Client: The target is a hemerythrin-like domain-containing protein, with this sequence: MVSGPGLKQVDSHAAIHEAALSEARELNDILTQLLKDEQKEKALEIAYITVEHWETRTLRHAEAEENGLYKDLVEESPELENDVIALTRDHNTMRYFVKKIKETLENEGINDEVLQQFHALVHVDMFHNLEEERILPHH

The starting binder is a nanobody (VHH): EVQLVESGGGLVQPGGSLRLSCVGSGRNFEMSFVGWYRQAPGQEPEFLARIFRDGPTRYADSVKGRFTISRDLAKSTVYLQMDYLKPEDTAVYYCNAFIKSELLLAWGQGTQVTVSS

Modelled complex:
Amino acid sequence: MVSGPGLKQVDSHAAIHEAALSEARELNDILTQLLKDEQKEKALEIAYITVEHWETRTLRHAEAEENGLYKDLVEESPELENDVIALTRDHNTMRYFVKKIKETLENEGINDEVLQQFHALVHVDMFHNLEEERILPHH
Amino acid sequence: EVQLVESGGGLVQPGGSLRLSCVGSGRNFEMSFVGWYRQAPGQEPEFLARIFRDGPTRYADSVKGRFTISRDLAKSTVYLQMDYLKPEDTAVYYCNAFIKSELLLAWGQGTQVTVSS
Repeated sequence: MVSGPGLKQVDSHAAIHEAALSEARELNDILTQLLKDEQKEKALEIAYITVEHWETRTLRHAEAEENGLYKDLVEESPELENDVIALTRDHNTMRYFVKKIKETLENEGINDEVLQQFHALVHVDMFHNLEEERILPHH
Repeated sequence: EVQLVESGGGLVQPGGSLRLSCVGSGRNFEMSFVGWYRQAPGQEPEFLARIFRDGPTRYADSVKGRFTISRDLAKSTVYLQMDYLKPEDTAVYYCNAFIKSELLLAWGQGTQVTVSS
């Protein structure tokens, strides 16, 4: 365990989000190169790995927040209810994009629209993380 | 030609441990990320864990707390430490890695893990 500011910097919440974004960017960079080189079959393999990343890392963490942290936050600070609703909306937007991406990959394969949607996921998550950090009290 | 080779599988009693290894046999290739999967007969492959170039790791919920992925840069090897094994962990275990210089996702041939009394 860490202490003092290190304990708050271990605030695994922020570290989890930053690591997940770094991972998503690495995958998006690979997809960009593969599509630029017209390697659609290889890109499709990486696209499924990218979906796995969003489903098993980011969206699982989002579900845990909704069932725990966000409920606690509203109980302690009812004036934050609208903010928590907005944070939850960000999660739902990401769930929508992941669902659409999966449908496209299954029906049409990997294309530039899917890559744009993977980039959109990164941007939504970045905005969400900034807003969440603004709202959350120091731990 | 880049090849990945898994090793460390075998028969183990419930509650036991195994450490799987994933090593690339090609020279001068750069791995981006390395992942572990498993597949039991008649089942779809299941993602277990991944380690990224810069060190971040992630795990499937089914193995979180029991499995640990790590890498040894000096040996160019990625490990999956599996603790508290259960009969449900019985499967063929595969690693994959993205080889950036080849723009290729490489897969190993798999190693059998059997958890049985």

How does it sit on the target?

Consultant: Every structure and binding effect here is computed, not measured. Numbering runs sequentially along each chain, without an antibody scheme.

The nanobody lies against target helices. Its F33 in CDR1 and F98, L103 and L105 in CDR3 cover a hydrophobic patch made of target L27, I30, L34, I46 and I49. Around the patch, binder S32 hydrogen bonds to target E26, binder Y37, F47 and R50 gather at target E52, and binder D61 forms a salt bridge with target R60. CDR2 also rests against target E23, L27 and H53.

Client: What happens in the first trial, with R50N and P56T in CDR2?

Consultant: Predicted binding is much weaker. In the baseline, meaning the best design so far, binder R50 forms a salt bridge with target E52, and binder P56 rests on target E23. The variant cannot be placed reliably. Losing the charge pair is a plausible cause, but the two mutations are not separated here.

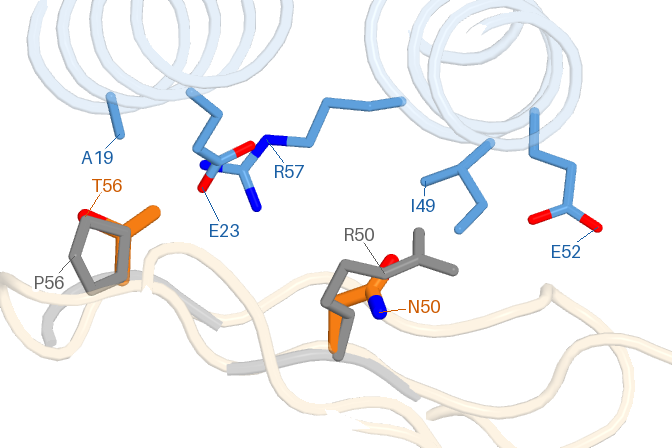
R50N and P56T laid onto the earlier pose, with old side chains gray, new ones orange and target residues, including E23 and E52, blue. Dashes in these pictures mark polar contacts in a single prediction; the text counts only contacts that most of the models share.

Client: What about F33H in CDR1?

Consultant: It weakens predicted binding sharply. Binder F33 lies against target L27, I30 and I49, and no dependable pose emerges with histidine. Histidine keeps a ring, but a smaller, more polar one that probably suits those oily neighbours poorly.

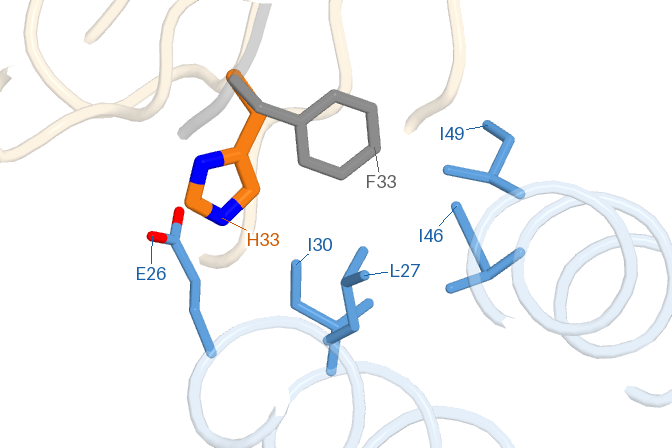
F33H laid onto the earlier pose, near target L27, I30, I46 and I49.

Client: And R50P on its own?

Consultant: Predicted binding is far weaker than the baseline's. Proline cannot replace the salt bridge to target E52, and it may also distort the binder's strand. The variant's placement is uncertain, so both explanations are inferences.

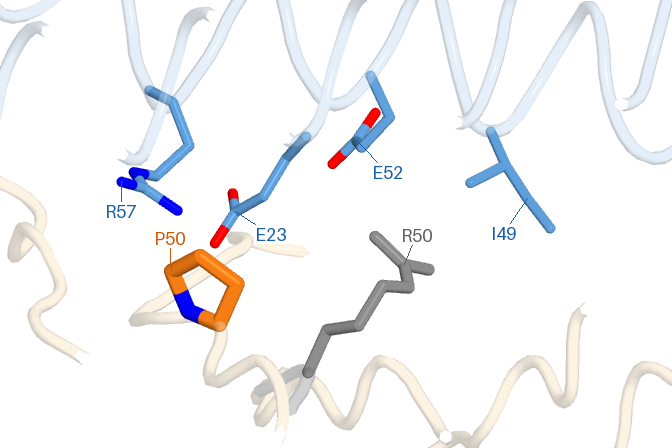
R50P, with target E23, I49, E52 and R57.

Client: How does F33M fare?

Consultant: It gives weaker predicted binding, though the loss is smaller than with histidine. There is no trustworthy pose to inspect. Methionine is hydrophobic, but its flexible chain may cover target L27, I30 and I49 less well than a broad, rigid phenyl ring.

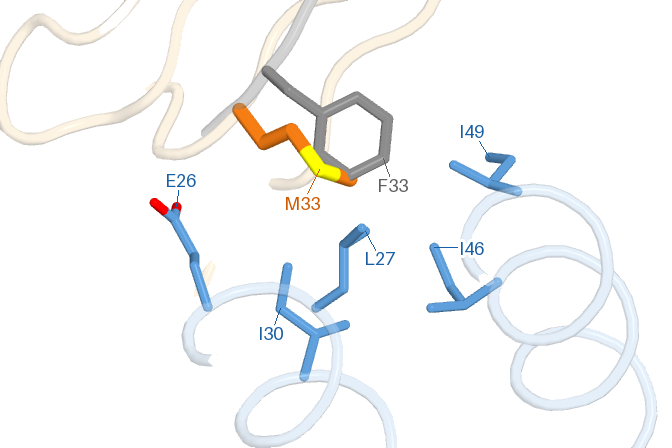
F33M, with target L27, I30, I46 and I49.

Client: What does F98R do in CDR3?

Consultant: Predicted binding becomes much weaker. Binder F98 sits against target I30 and I46, while the arginine variant has no clear placement. Burying a charge among isoleucines means stripping away its water without supplying a partner, which is the likely cost.

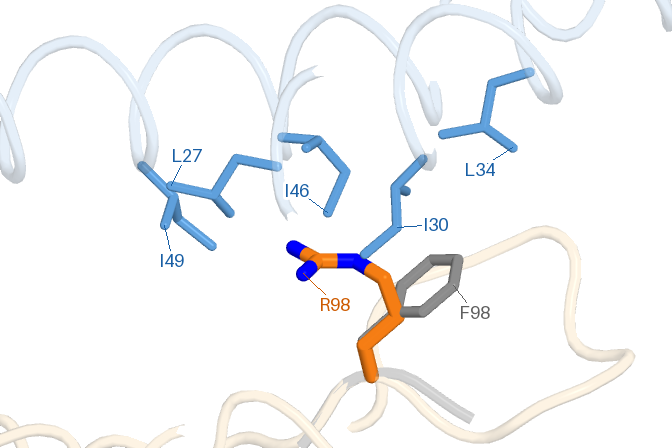
F98R laid onto the earlier pose, near target I30, L34 and I46.

Client: Suppose F52Y and R53G go into CDR2 together.

Consultant: The pair makes predicted binding far weaker. In the baseline, binder F52 touches target E23 and L27, and binder R53 has no lasting contact. The added hydroxyl may fit badly, or glycine may loosen the loop. The pose is unresolved, and neither mutation can be singled out.

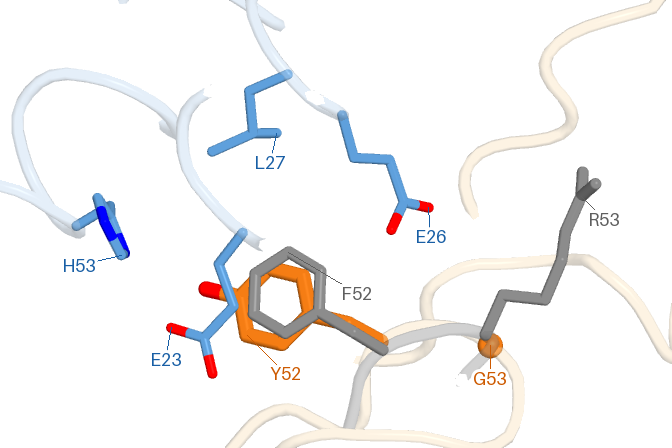
F52Y and R53G laid onto the earlier pose, near target E23, E26, L27 and H53.

Client: And R53S alone?

Consultant: Predicted binding is again much weaker. The contacts do not explain it, since binder R53 has no steady partner on the target and the variant yields no reliable pose.

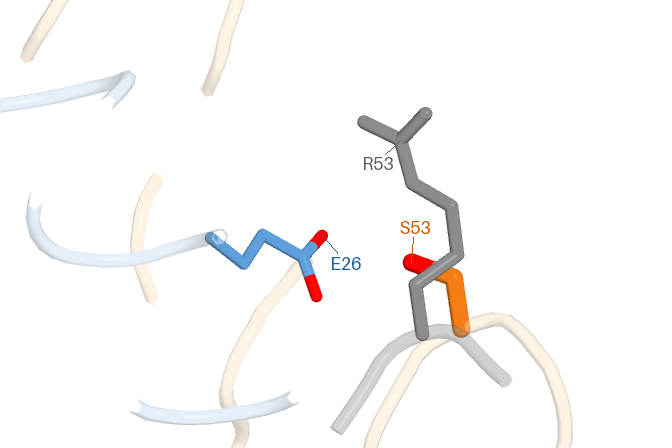
R53S, with target E26.

Client: What comes of R58N, also in CDR2?

Consultant: Predicted binding is much stronger, and this design becomes the baseline. The arginine leans on target H53, whereas the asparagine hydrogen bonds to target T56 and fits against T56 and R57. Binder D61 also gains packing against target R60. A short, neutral amide probably suits this spot because it can pair with threonine without bringing a positive charge near the target's arginines.

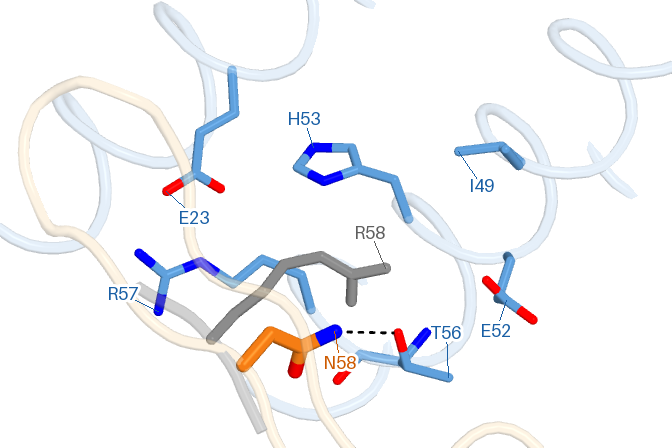
R58N, with target H53, T56 and R57.

Client: With N58 carried forward, what about F33S in CDR1 plus E102L in CDR3?

Consultant: Together they leave predicted binding far weaker. Binder F33 covers target L27, I30, I46 and I49 in this baseline, while binder E102 only grazes target K42. Neither replacement holds a steady contact. The pose shifts, binder S32 and F52 lose contacts, and binder E44 and D61 approach the like charges of target E106 and E63. Given the earlier F33 mutations, I suspect the missing ring, though E102L may contribute.

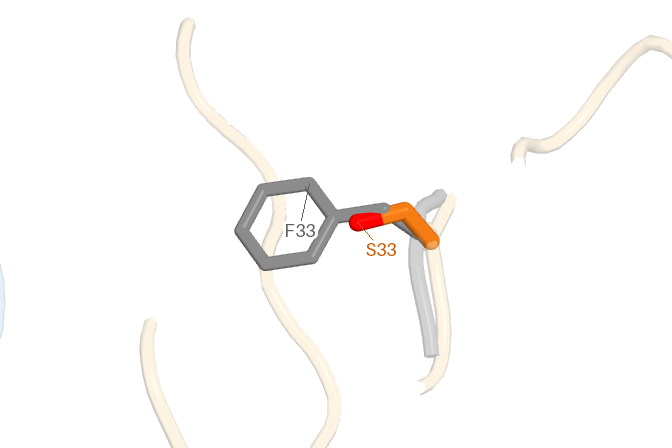
F33S, with the old binder laid onto the new pose and no target residue near enough to draw.

Client: How about R53S combined with L104D in CDR3?

Consultant: Predicted binding is stronger, so both mutations join the baseline. Where the arginine has no steady partner, binder S53 hydrogen bonds to target E26 through both backbone and side chain. Binder L104 hardly reaches target K42, but D104 settles against that lysine, albeit near the negative charge of target E45.

R53S alone greatly weakens predicted binding in the starting design, so context appears to matter. Both N58 and D104 accompany it here, and the gain cannot be assigned to one mutation.

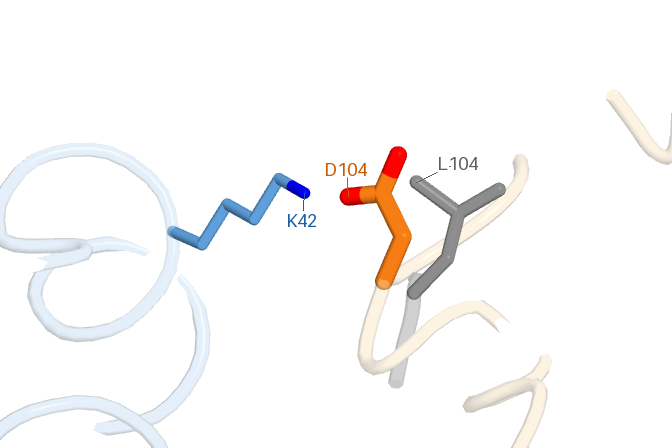
L104D, with target K42.

Client: What does S32A do in CDR1?

Consultant: Much weaker predicted binding follows. The serine hydrogen bonds to target E26, and alanine, lacking the hydroxyl, keeps no stable contact. The nanobody shifts: its F33 leaves target I30 and I46, and its Y37 loses packing against target E52. New contacts, including a salt bridge from binder D54 to target R57, evidently do not compensate. That small hydroxyl seems to help align the whole interface.

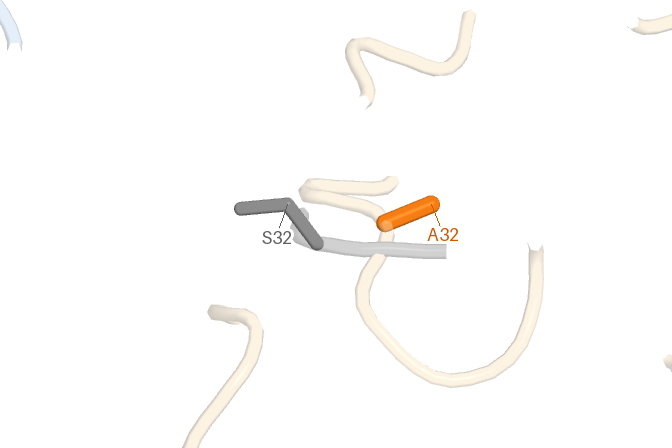
S32A, with the old binder laid onto the new pose and no target residue near enough to draw.

Client: And F52M in CDR2?

Consultant: This one is predicted to bind more weakly. Methionine touches target E23, E26 and L27 just as phenylalanine does, so the partners alone do not explain the loss. A flat ring may simply fill the space better.

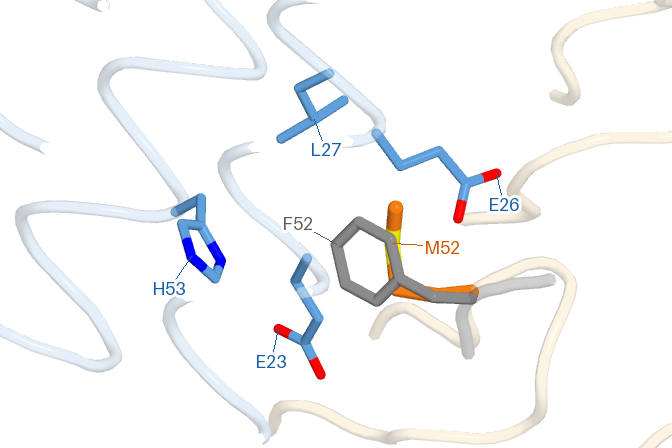
F52M, with target E23, E26, L27 and H53.

Client: What if F33L is paired with R50I?

Consultant: Predicted binding comes out far weaker. Leucine only brushes target L27 and I30, where phenylalanine also reaches I46 and I49. Isoleucine trades the salt bridge with target E52 for a faint touch on target I49. Binder S32 and Y37 lose their hydrogen bonds too, although CDR3 gains some contacts. Either mutation could be responsible, but hydrophobicity alone seems a poor substitute for matching shape and charge.

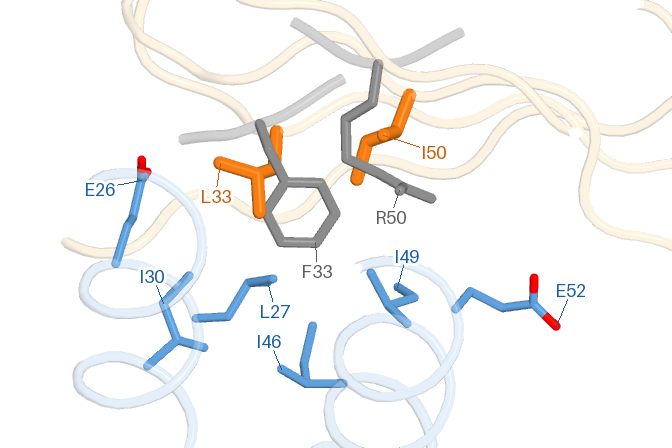
F33L and R50I, with target L27, I30, I49 and E52.

Client: How does P56S in CDR2 turn out?

Consultant: It strengthens predicted binding and is carried into the baseline. Proline rests on target A19 and E23. Serine stays against E23 and adds a hydrogen bond to it, which proline cannot donate and which plausibly explains the gain. Elsewhere, binder D104 no longer sits close to the like charge of target E45.

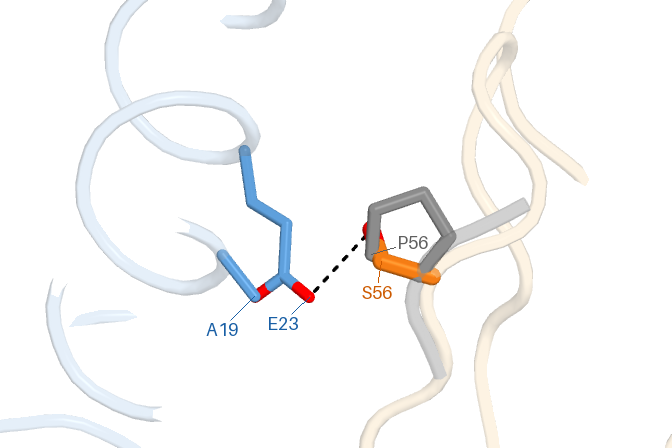
P56S, with target A19 and E23.

Client: And N58S?

Consultant: Predicted binding is essentially unchanged, and the baseline keeps N58. Serine gives up the hydrogen bond to target T56 and only skims target E23 and R57, while binder D104 is near target E45 again. Those changes would suggest a loss, yet none shows. The earlier benefit of R58N may therefore owe more to removing arginine than to adding that hydrogen bond.

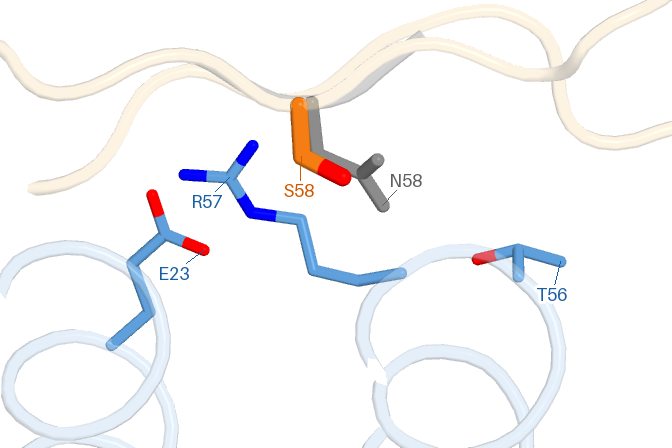
N58S, with target E23, T56 and R57.

Client: Which design is best overall?

Consultant: The one carrying R53S, P56S, R58N and L104D: EVQLVESGGGLVQPGGSLRLSCVGSGRNFEMSFVGWYRQAPGQEPEFLARIFSDGSTNYADSVKGRFTISRDLAKSTVYLQMDYLKPEDTAVYYCNAFIKSELDLAWGQGTQVTVSS

Its predicted binding is much stronger than the starting design's, and its interface is modelled with confidence. In that model, binder D104 forms a salt bridge with target K42, binder D54 hydrogen bonds to target S22, and binder T57 makes a backbone hydrogen bond with target R57.

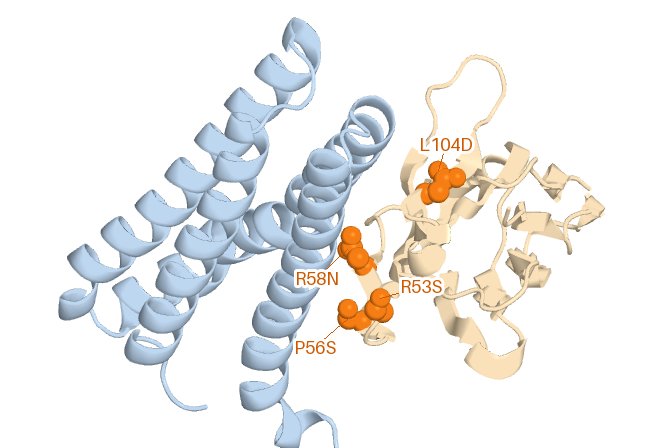
The whole final complex, with the target pale blue, the binder pale orange and the side chains that differ from the start as orange spheres.

Client: So what does this target want from a binder?

Consultant: The predictions favor large hydrophobic side chains over the helical patch: phenylalanine at binder positions 33, 52 and 98, supported by leucines at 103 and 105. They also favor keeping the polar anchors, with binder S32 meeting target E26, and binder R50 and Y37 meeting target E52.

Around that core, they favor small polar side chains in the binder: serine at 56 facing target E23, and asparagine or serine at 58 near target R57. Serine at 53 and aspartate at 104, facing target E26 and K42, are supported only as a pair alongside binder N58.

They argue against replacing the core rings, even with methionine, putting polarity or charge onto the hydrophobic patch, keeping arginine at binder position 58, or removing the binder's S32 hydroxyl or R50 charge.